The target was a DUF503 domain-containing protein from Anaerolineae, or possibly one domain of it. Its binding site spanned a helical surface and the neighbouring strands. The binder was an antibody Fv, with its heavy chain (HC) and light chain (LC) each numbered sequentially.

Target sequence: MICVLECRFILPGCSSLKEKRSQVKPLINRLQREFNLSASEIDLQDIHDQAVIGCALISPDRVFMEKVMQRVVIFIEAYWKNMQLVDYKIEFY

Starting design: VH: EVQLVESGGGLVQPGGSLRLSCAASGFTSNRYLINWVRQAPGKGLEWVGFIYIRGSMTTTEYSTSVKGRFTISRDNSKNTLYLQMNSLRAEDTAVYYCARREFPGNRHFWGQGTLVTVSS VL: DIQMTQSPSSLSASVGDRVTITCRASSSKGIFHWYQQKPGKAPKLLIYDASSLQSGVPSRFSGSGSGTDYTLTISSLQPEDFATYYCQQDHYDTYTFGQGTKLEIK

The two are predicted to dock like this:
Amino acid sequence: MICVLECRFILPGCSSLKEKRSQVKPLINRLQREFNLSASEIDLQDIHDQAVIGCALISPDRVFMEKVMQRVVIFIEAYWKNMQLVDYKIEFY
Amino acid sequence: EVQLVESGGGLVQPGGSLRLSCAASGFTSNRYLINWVRQAPGKGLEWVGFIYIRGSMTTTEYSTSVKGRFTISRDNSKNTLYLQMNSLRAEDTAVYYCARREFPGNRHFWGQGTLVTVSS
Amino acid sequence: DIQMTQSPSSLSASVGDRVTITCRASSSKGIFHWYQQKPGKAPKLLIYDASSLQSGVPSRFSGSGSGTDYTLTISSLQPEDFATYYCQQDHYDTYTFGQGTKLEIK
């Protein structure tokens, strides 16, 4: 079973794709390291002040995966202040 | 002017139940985290659990010492949070604080605490 | 299980002294904070995210550290700094306090 978290962000004051990537890369690296999951920018790559980041886990335990993704959301909201989380969704495949 | 006020503490027998309230006023954020933290007389701080609120969405977590016995919930008015404490034990005797962290930003607020005494 | 060990458990010092309190965690994952608590009062956040000074906290307080080892430093003690100090790790699904360090006037 696969669990996917999709997070949509605004990057206030970000005016170039170079600046956006310098803000997005550290978040992706921290999510991978902190939560042992796959993470990548999956949409809006050409928009300098928005991003969509996807996270994925594979496990037989749906409840475990949902809890990890909820912890990811709380982590972003509480500790990642230079990107504003607008919306997220958690889905299973 | 913002304020957090805990209430509902008192004397209760072992095995009993008690509901604490954390009343919030003056806050405008719909994205916040409330921790319950307790302190036994003369002892250190112990985390009890939290509720994370983002609009209508909520997520709760509990320390292993209270999981299955304590429940954090929200009033429909959205200005008051509750800590429902069941199957109380003597080691649950403490001052109970609620602590609020607002998002975005880094505003932290603590209530004054309310005393719960579990004794025969 | 996350364990947080503070050192020392208690400390006597004089006004004007430089003091250092340390905290060791069993896990390097998470965010570290430092709190001050005076008798009969709620805890007060001093340092968040290891080294960031909370608004309204005097600059004589500083935090440092990484991984599992963290330090709170008071560069020149004032009479109002005699209190109990706690480190705290925020692990996103658990919050763990150290046992506290009581700082007393000599």

Initially, the HC lay against target Q70, I74, E77, A78 and the strand at L85 to Y88, while the LC met E34, F35, R71, F75 and Y79. Each variant was compared with the template, the best design up to that point. All structures and binding effects described here were computed, not measured.

## Variant 1: LC K29R and Y92H

LC K29R with LC Y92H left predicted binding essentially unchanged, and the starting design remained the template. LC K29 had hydrogen-bonded to the backbone of target R33, whereas arginine only grazed E34 and N36. Histidine kept the contact of LC Y92 with target F35 but lost those with E34 and F75.

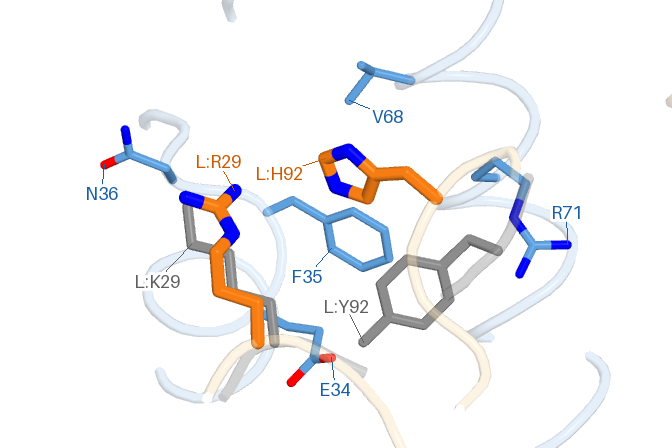
LC K29R and Y92H near target E34, F35 and N36, with the old binder overlaid on the new pose (old side chains gray, new ones orange, target residues blue). In every panel, a dashed line is a polar contact in that particular model; a bond that most other predictions lack is treated as absent in the text.

## Variant 2: LC Y92H

On its own, LC Y92H had no clear predicted effect and was not kept. The smaller ring again touched target F35 and gave up the hydrogen bond to E34, while a backbone hydrogen bond to R71 appeared. The tyrosine hydroxyl therefore seemed dispensable in the starting design.

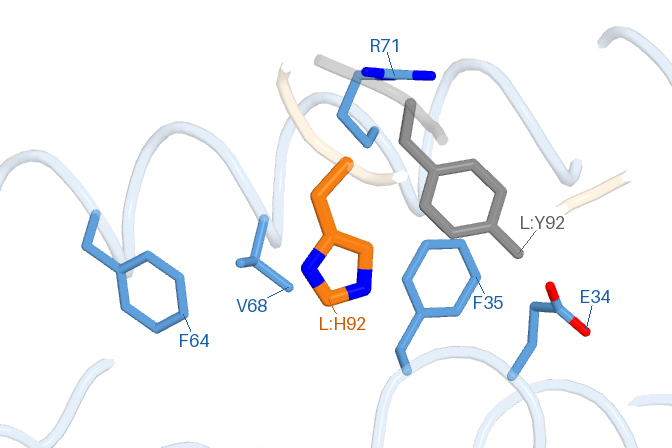
LC Y92H near target E34, F35 and R71, with the old binder overlaid on the new pose.

## Variant 3: HC N106Q and LC Y95V

HC N106Q with LC Y95V produced a large predicted gain, and this variant became the template. Direct contacts did not explain it: HC 106 merely brushed target K81 before and A78 after, and LC 95 had no persistent contact in either form. Elsewhere, HC R54 gained packing against target L85, and HC M57 against Q70 and V73, while LC K29 and G30 lost hydrogen bonds. The loops may have settled differently, but neither mutation could be credited alone.

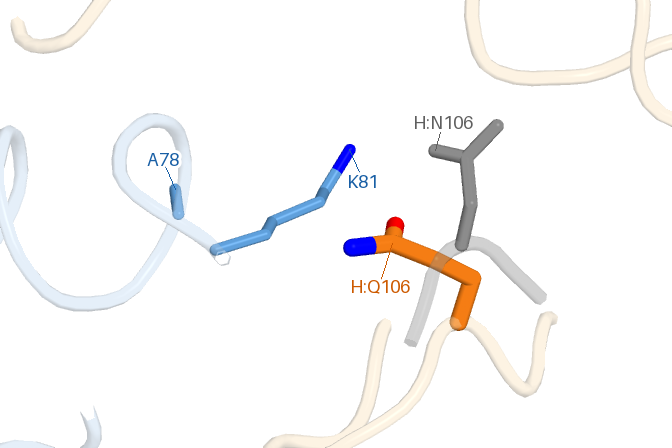
HC N106Q beside target A78 and K81.

## Variant 4: HC R101F and LC D90N

The combination of HC R101F and LC D90N was predicted to weaken binding and was discarded. HC R101 had hydrogen-bonded to the backbone of target A78, which a phenyl ring cannot do, and phenylalanine found no lasting contact. LC N90 still rested against target Y79 but lacked the earlier backbone hydrogen bond. Either change could have been responsible.

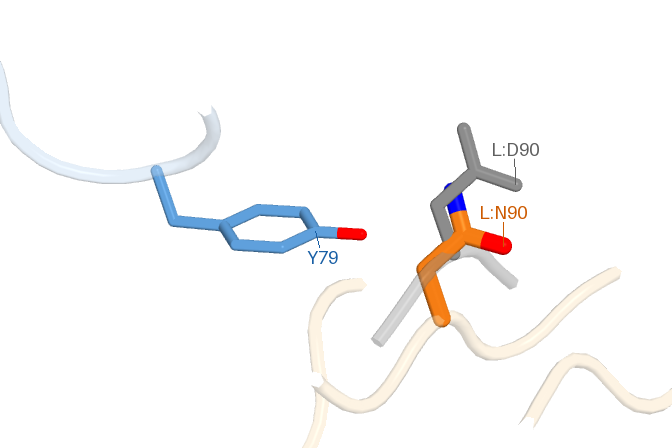
LC D90N beside target Y79.

## Variant 5: LC I31E

LC I31E was predicted to strengthen binding and entered the template. Glutamate preserved the packing of isoleucine against target Y79 and added a salt bridge to K81, while LC D90 gained a hydrogen bond to Y79. The position appeared to suit a side chain whose methylene groups could lie along the ring while its negative tip reached the lysine.

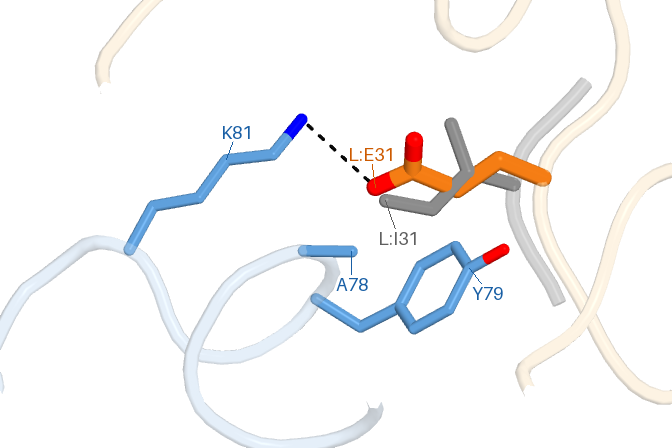
LC I31E with target A78, Y79 and K81.

## Variant 6: HC T59Y and LC E31M

A predicted loss followed HC T59Y with LC E31M, so the template was retained. Tyrosine spread over target K67, Q70, R71 and I74 and hydrogen-bonded to R71, but gave up the threonine's hydrogen bonds to K67 and Q70. Nearby HC F50 lost contact with I74. Methionine at LC 31 still touched target Y79 but could not form the K81 salt bridge, a plausible contributor to the loss.

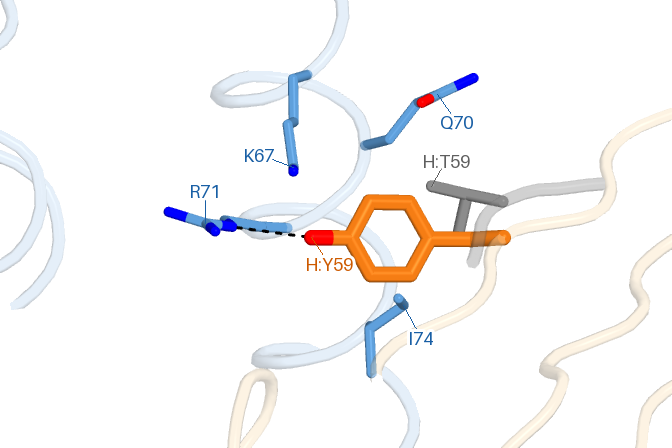
HC T59Y among target K67, Q70, R71 and I74.

## Variant 7: HC R54F and LC H91F

HC R54F with LC H91F gave a predicted gain, and both were carried forward. At HC 54, a salt bridge to target E77 and hydrogen bonds to the L85 and V86 backbone were exchanged for aromatic packing against V73, L85 and Y88. HC R31 picked up a hydrogen bond to the L85 backbone. LC F91 retained its backbone hydrogen bond to target Y79 and added packing against E34, F75 and Y79. Better coverage of nonpolar surface probably helped, although the two contributions were not separated.

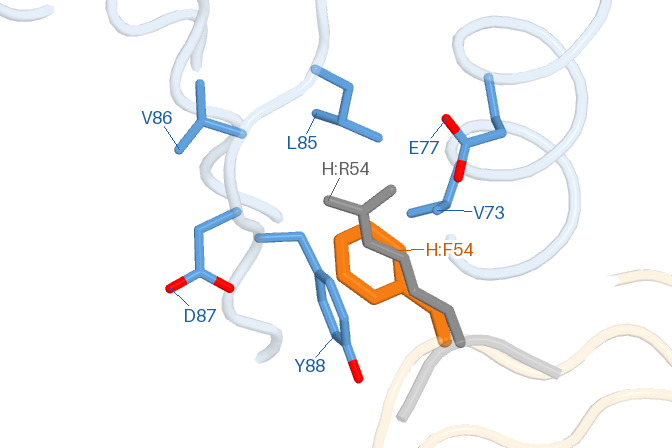
HC R54F against target V73, E77, L85 and Y88.

## Variant 8: HC F54W

Predicted binding held steady with HC F54W, and the template kept phenylalanine. The larger indole maintained contact with target V73, L85 and Y88 and extended to V86 and D87. The patch apparently had room for either ring, with little to gain from the extra area.

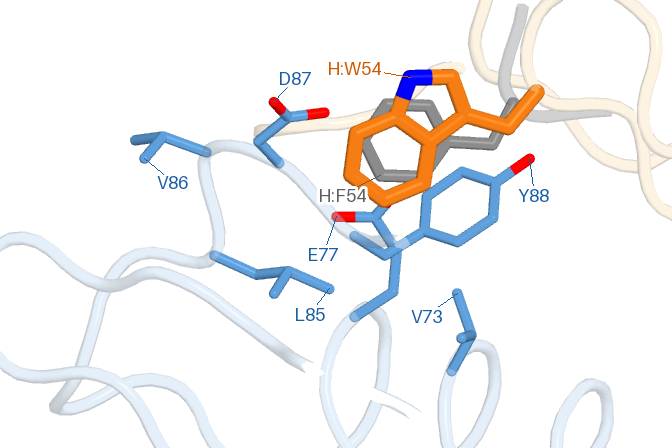
HC F54W against target V73 and the strand from L85 to Y88.

## Variant 9: HC R101K

HC R101K was neutral in the prediction and was not adopted. In this template, arginine sat close to the like-charged target K81, whereas lysine made no sustained contact. Relief of that possible repulsion brought no evident benefit.

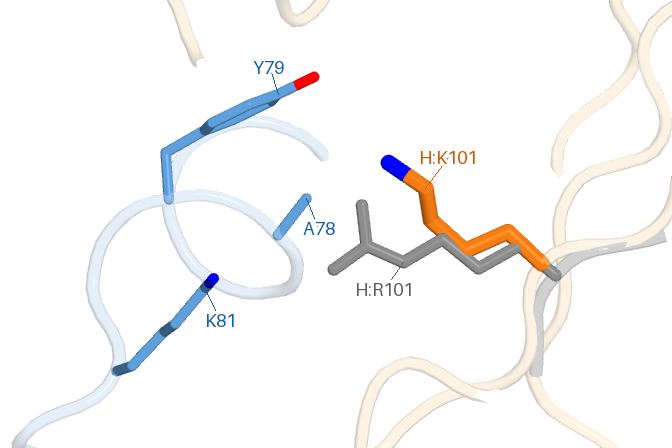
HC R101K near target A78, Y79 and K81.

## Variant 10: HC Y52K and F54M

Together, HC Y52K and HC F54M were predicted to weaken binding sharply, leaving the template in place. Lysine at HC 52 still touched target I74 and hydrogen-bonded to Y79, but lost the tyrosine's contacts with V73 and E77. Methionine at HC 54 left the V73, L85 and Y88 patch for I74 and E77, and HC F50 also lost I74. Flexible chains seemed a poor substitute for the paired rings on this surface.

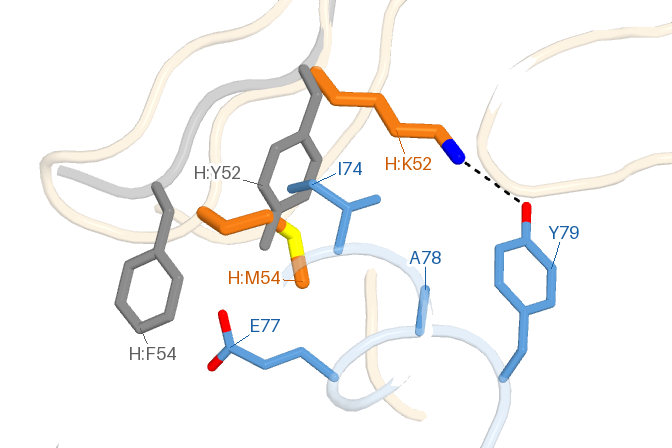
HC Y52K and F54M near target I74, E77 and Y79, with the old binder overlaid on the new pose.

## Variant 11: HC F50I and F103L

HC F50I with HC F103L caused a large predicted loss, and neither was kept. Isoleucine no longer reached target I74, while leucine preserved the contacts of HC F103 with E77 and A78. Hydrogen bonds from HC Y52 to target E77 and from LC Y92 to E34 also disappeared. The smaller side chains may have supported the surrounding interface less well, though their individual effects were unresolved.

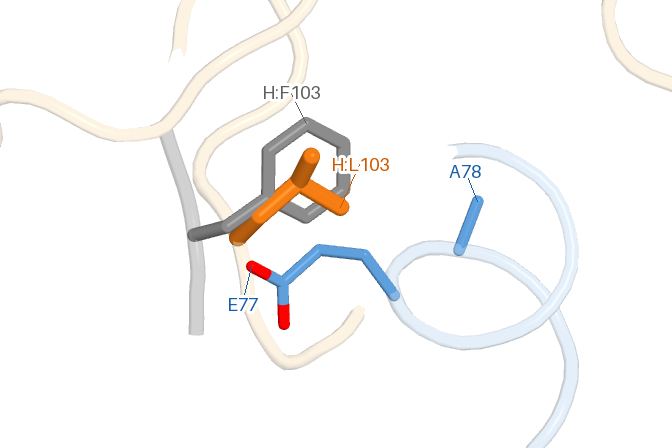
HC F103L against target E77 and A78.

## Variant 12: HC H108F and LC E31I

For HC H108F with LC E31I, the predicted loss was large, and the template stood. Restoring isoleucine at LC 31 kept the packing on target Y79 but removed the K81 salt bridge, reversing the change in variant 5. Neither residue at HC 108 engaged the target consistently, so any contribution from it was not explained by contacts.

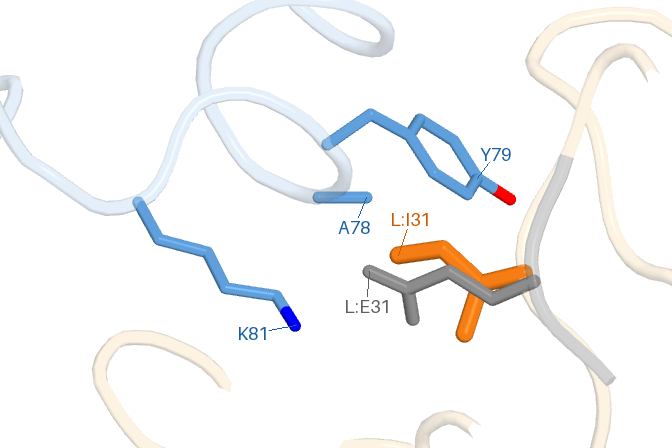
LC E31I with target A78, Y79 and K81.

## Variant 13: HC Y52F and LC D49T

HC Y52F with LC D49T made little difference to predicted binding and did not replace the template. HC F52 retained packing against target V73, I74 and E77 without the hydrogen bond to E77. LC T49 only skimmed target K81, where aspartate had formed a salt bridge. Unless the effects offset each other, the ring mattered more than its hydroxyl, and LC E31 sufficed as a partner for K81.

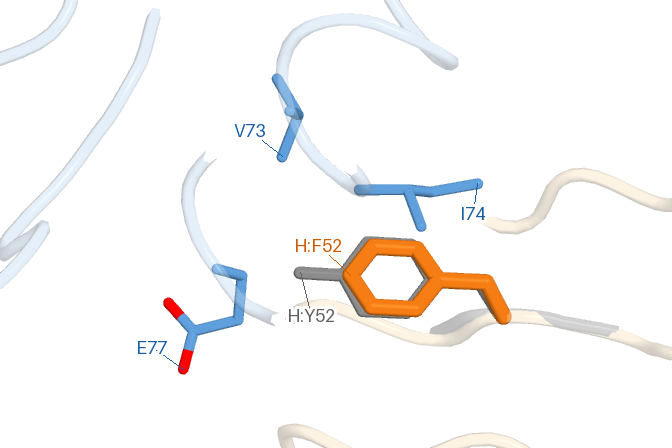
HC Y52F against target V73, I74 and E77.

## Variant 14: HC T59R and LC D93G

Binding was predicted to weaken with HC T59R and LC D93G, and the pair was dropped. Arginine formed a salt bridge with target E66 but lost the threonine's hydrogen bonds to K67 and Q70 and its contact with I74. Glycine removed the LC D93 side chain that had rested on target R71. The pose shifted, and HC M57 left Q70 and V73, suggesting that one or both original residues helped position the binder.

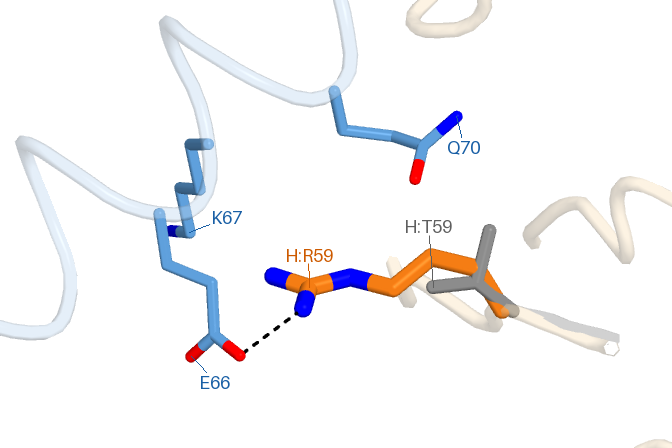
HC T59R near target E66, K67 and Q70, with the old binder overlaid on the new pose.

## Variant 15: HC R31N and LC E31K

HC R31N with LC E31K resulted in a predicted loss and was set aside. Asparagine hydrogen-bonded to target E77 but lacked the arginine's salt bridge and its reach to the L85 backbone. LC K31 still lay against target Y79, but its positive charge could not pair with K81. Each mutation removed a complementary charge, and either could have contributed.

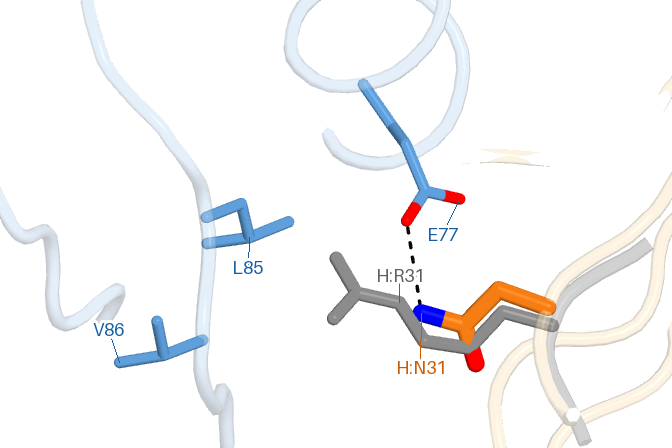
HC R31N near target E77, L85 and V86.

## Final design and target preferences

The best design was variant 7, which carried HC R54F and N106Q and LC I31E, H91F and Y95V. Its interface was modelled with confidence, and it showed a large predicted gain over the start.

Final design: VH: EVQLVESGGGLVQPGGSLRLSCAASGFTSNRYLINWVRQAPGKGLEWVGFIYIFGSMTTTEYSTSVKGRFTISRDNSKNTLYLQMNSLRAEDTAVYYCARREFPGQRHFWGQGTLVTVSS VL: DIQMTQSPSSLSASVGDRVTITCRASSSKGEFHWYQQKPGKAPKLLIYDASSLQSGVPSRFSGSGSGTDYTLTISSLQPEDFATYYCQQDFYDTVTFGQGTKLEIK

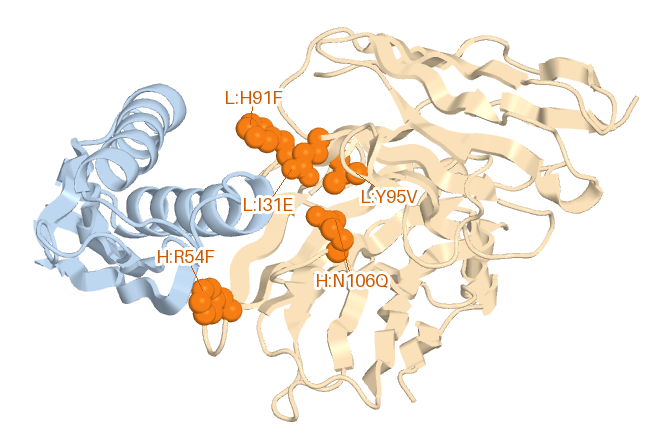
The final complex, with the target pale blue, the binder pale orange and side chains differing from the start shown as orange spheres.

The predictions favored an aromatic core: phenylalanine or tryptophan at HC 54 against target V73, L85 and Y88, tyrosine or phenylalanine at HC 52 over V73, I74 and E77, and phenylalanine at LC 91 against F75 and Y79. They also supported keeping HC F50 on I74 and HC F103 on E77 and A78, along with HC Q106 and LC V95, whose joint benefit remained unexplained.

Around that core, the clearest preference was for glutamate at LC 31, beside target Y79 and K81. Paired mutations gave weaker support for HC R31 opposite E77, the small polar HC T59 at K67 and Q70, and LC D93 at R71. The predictions argued against replacing the HC rings in pairs with nonaromatic side chains, removing the negative charge at LC 31 and, less certainly, placing a bulky residue at HC 59.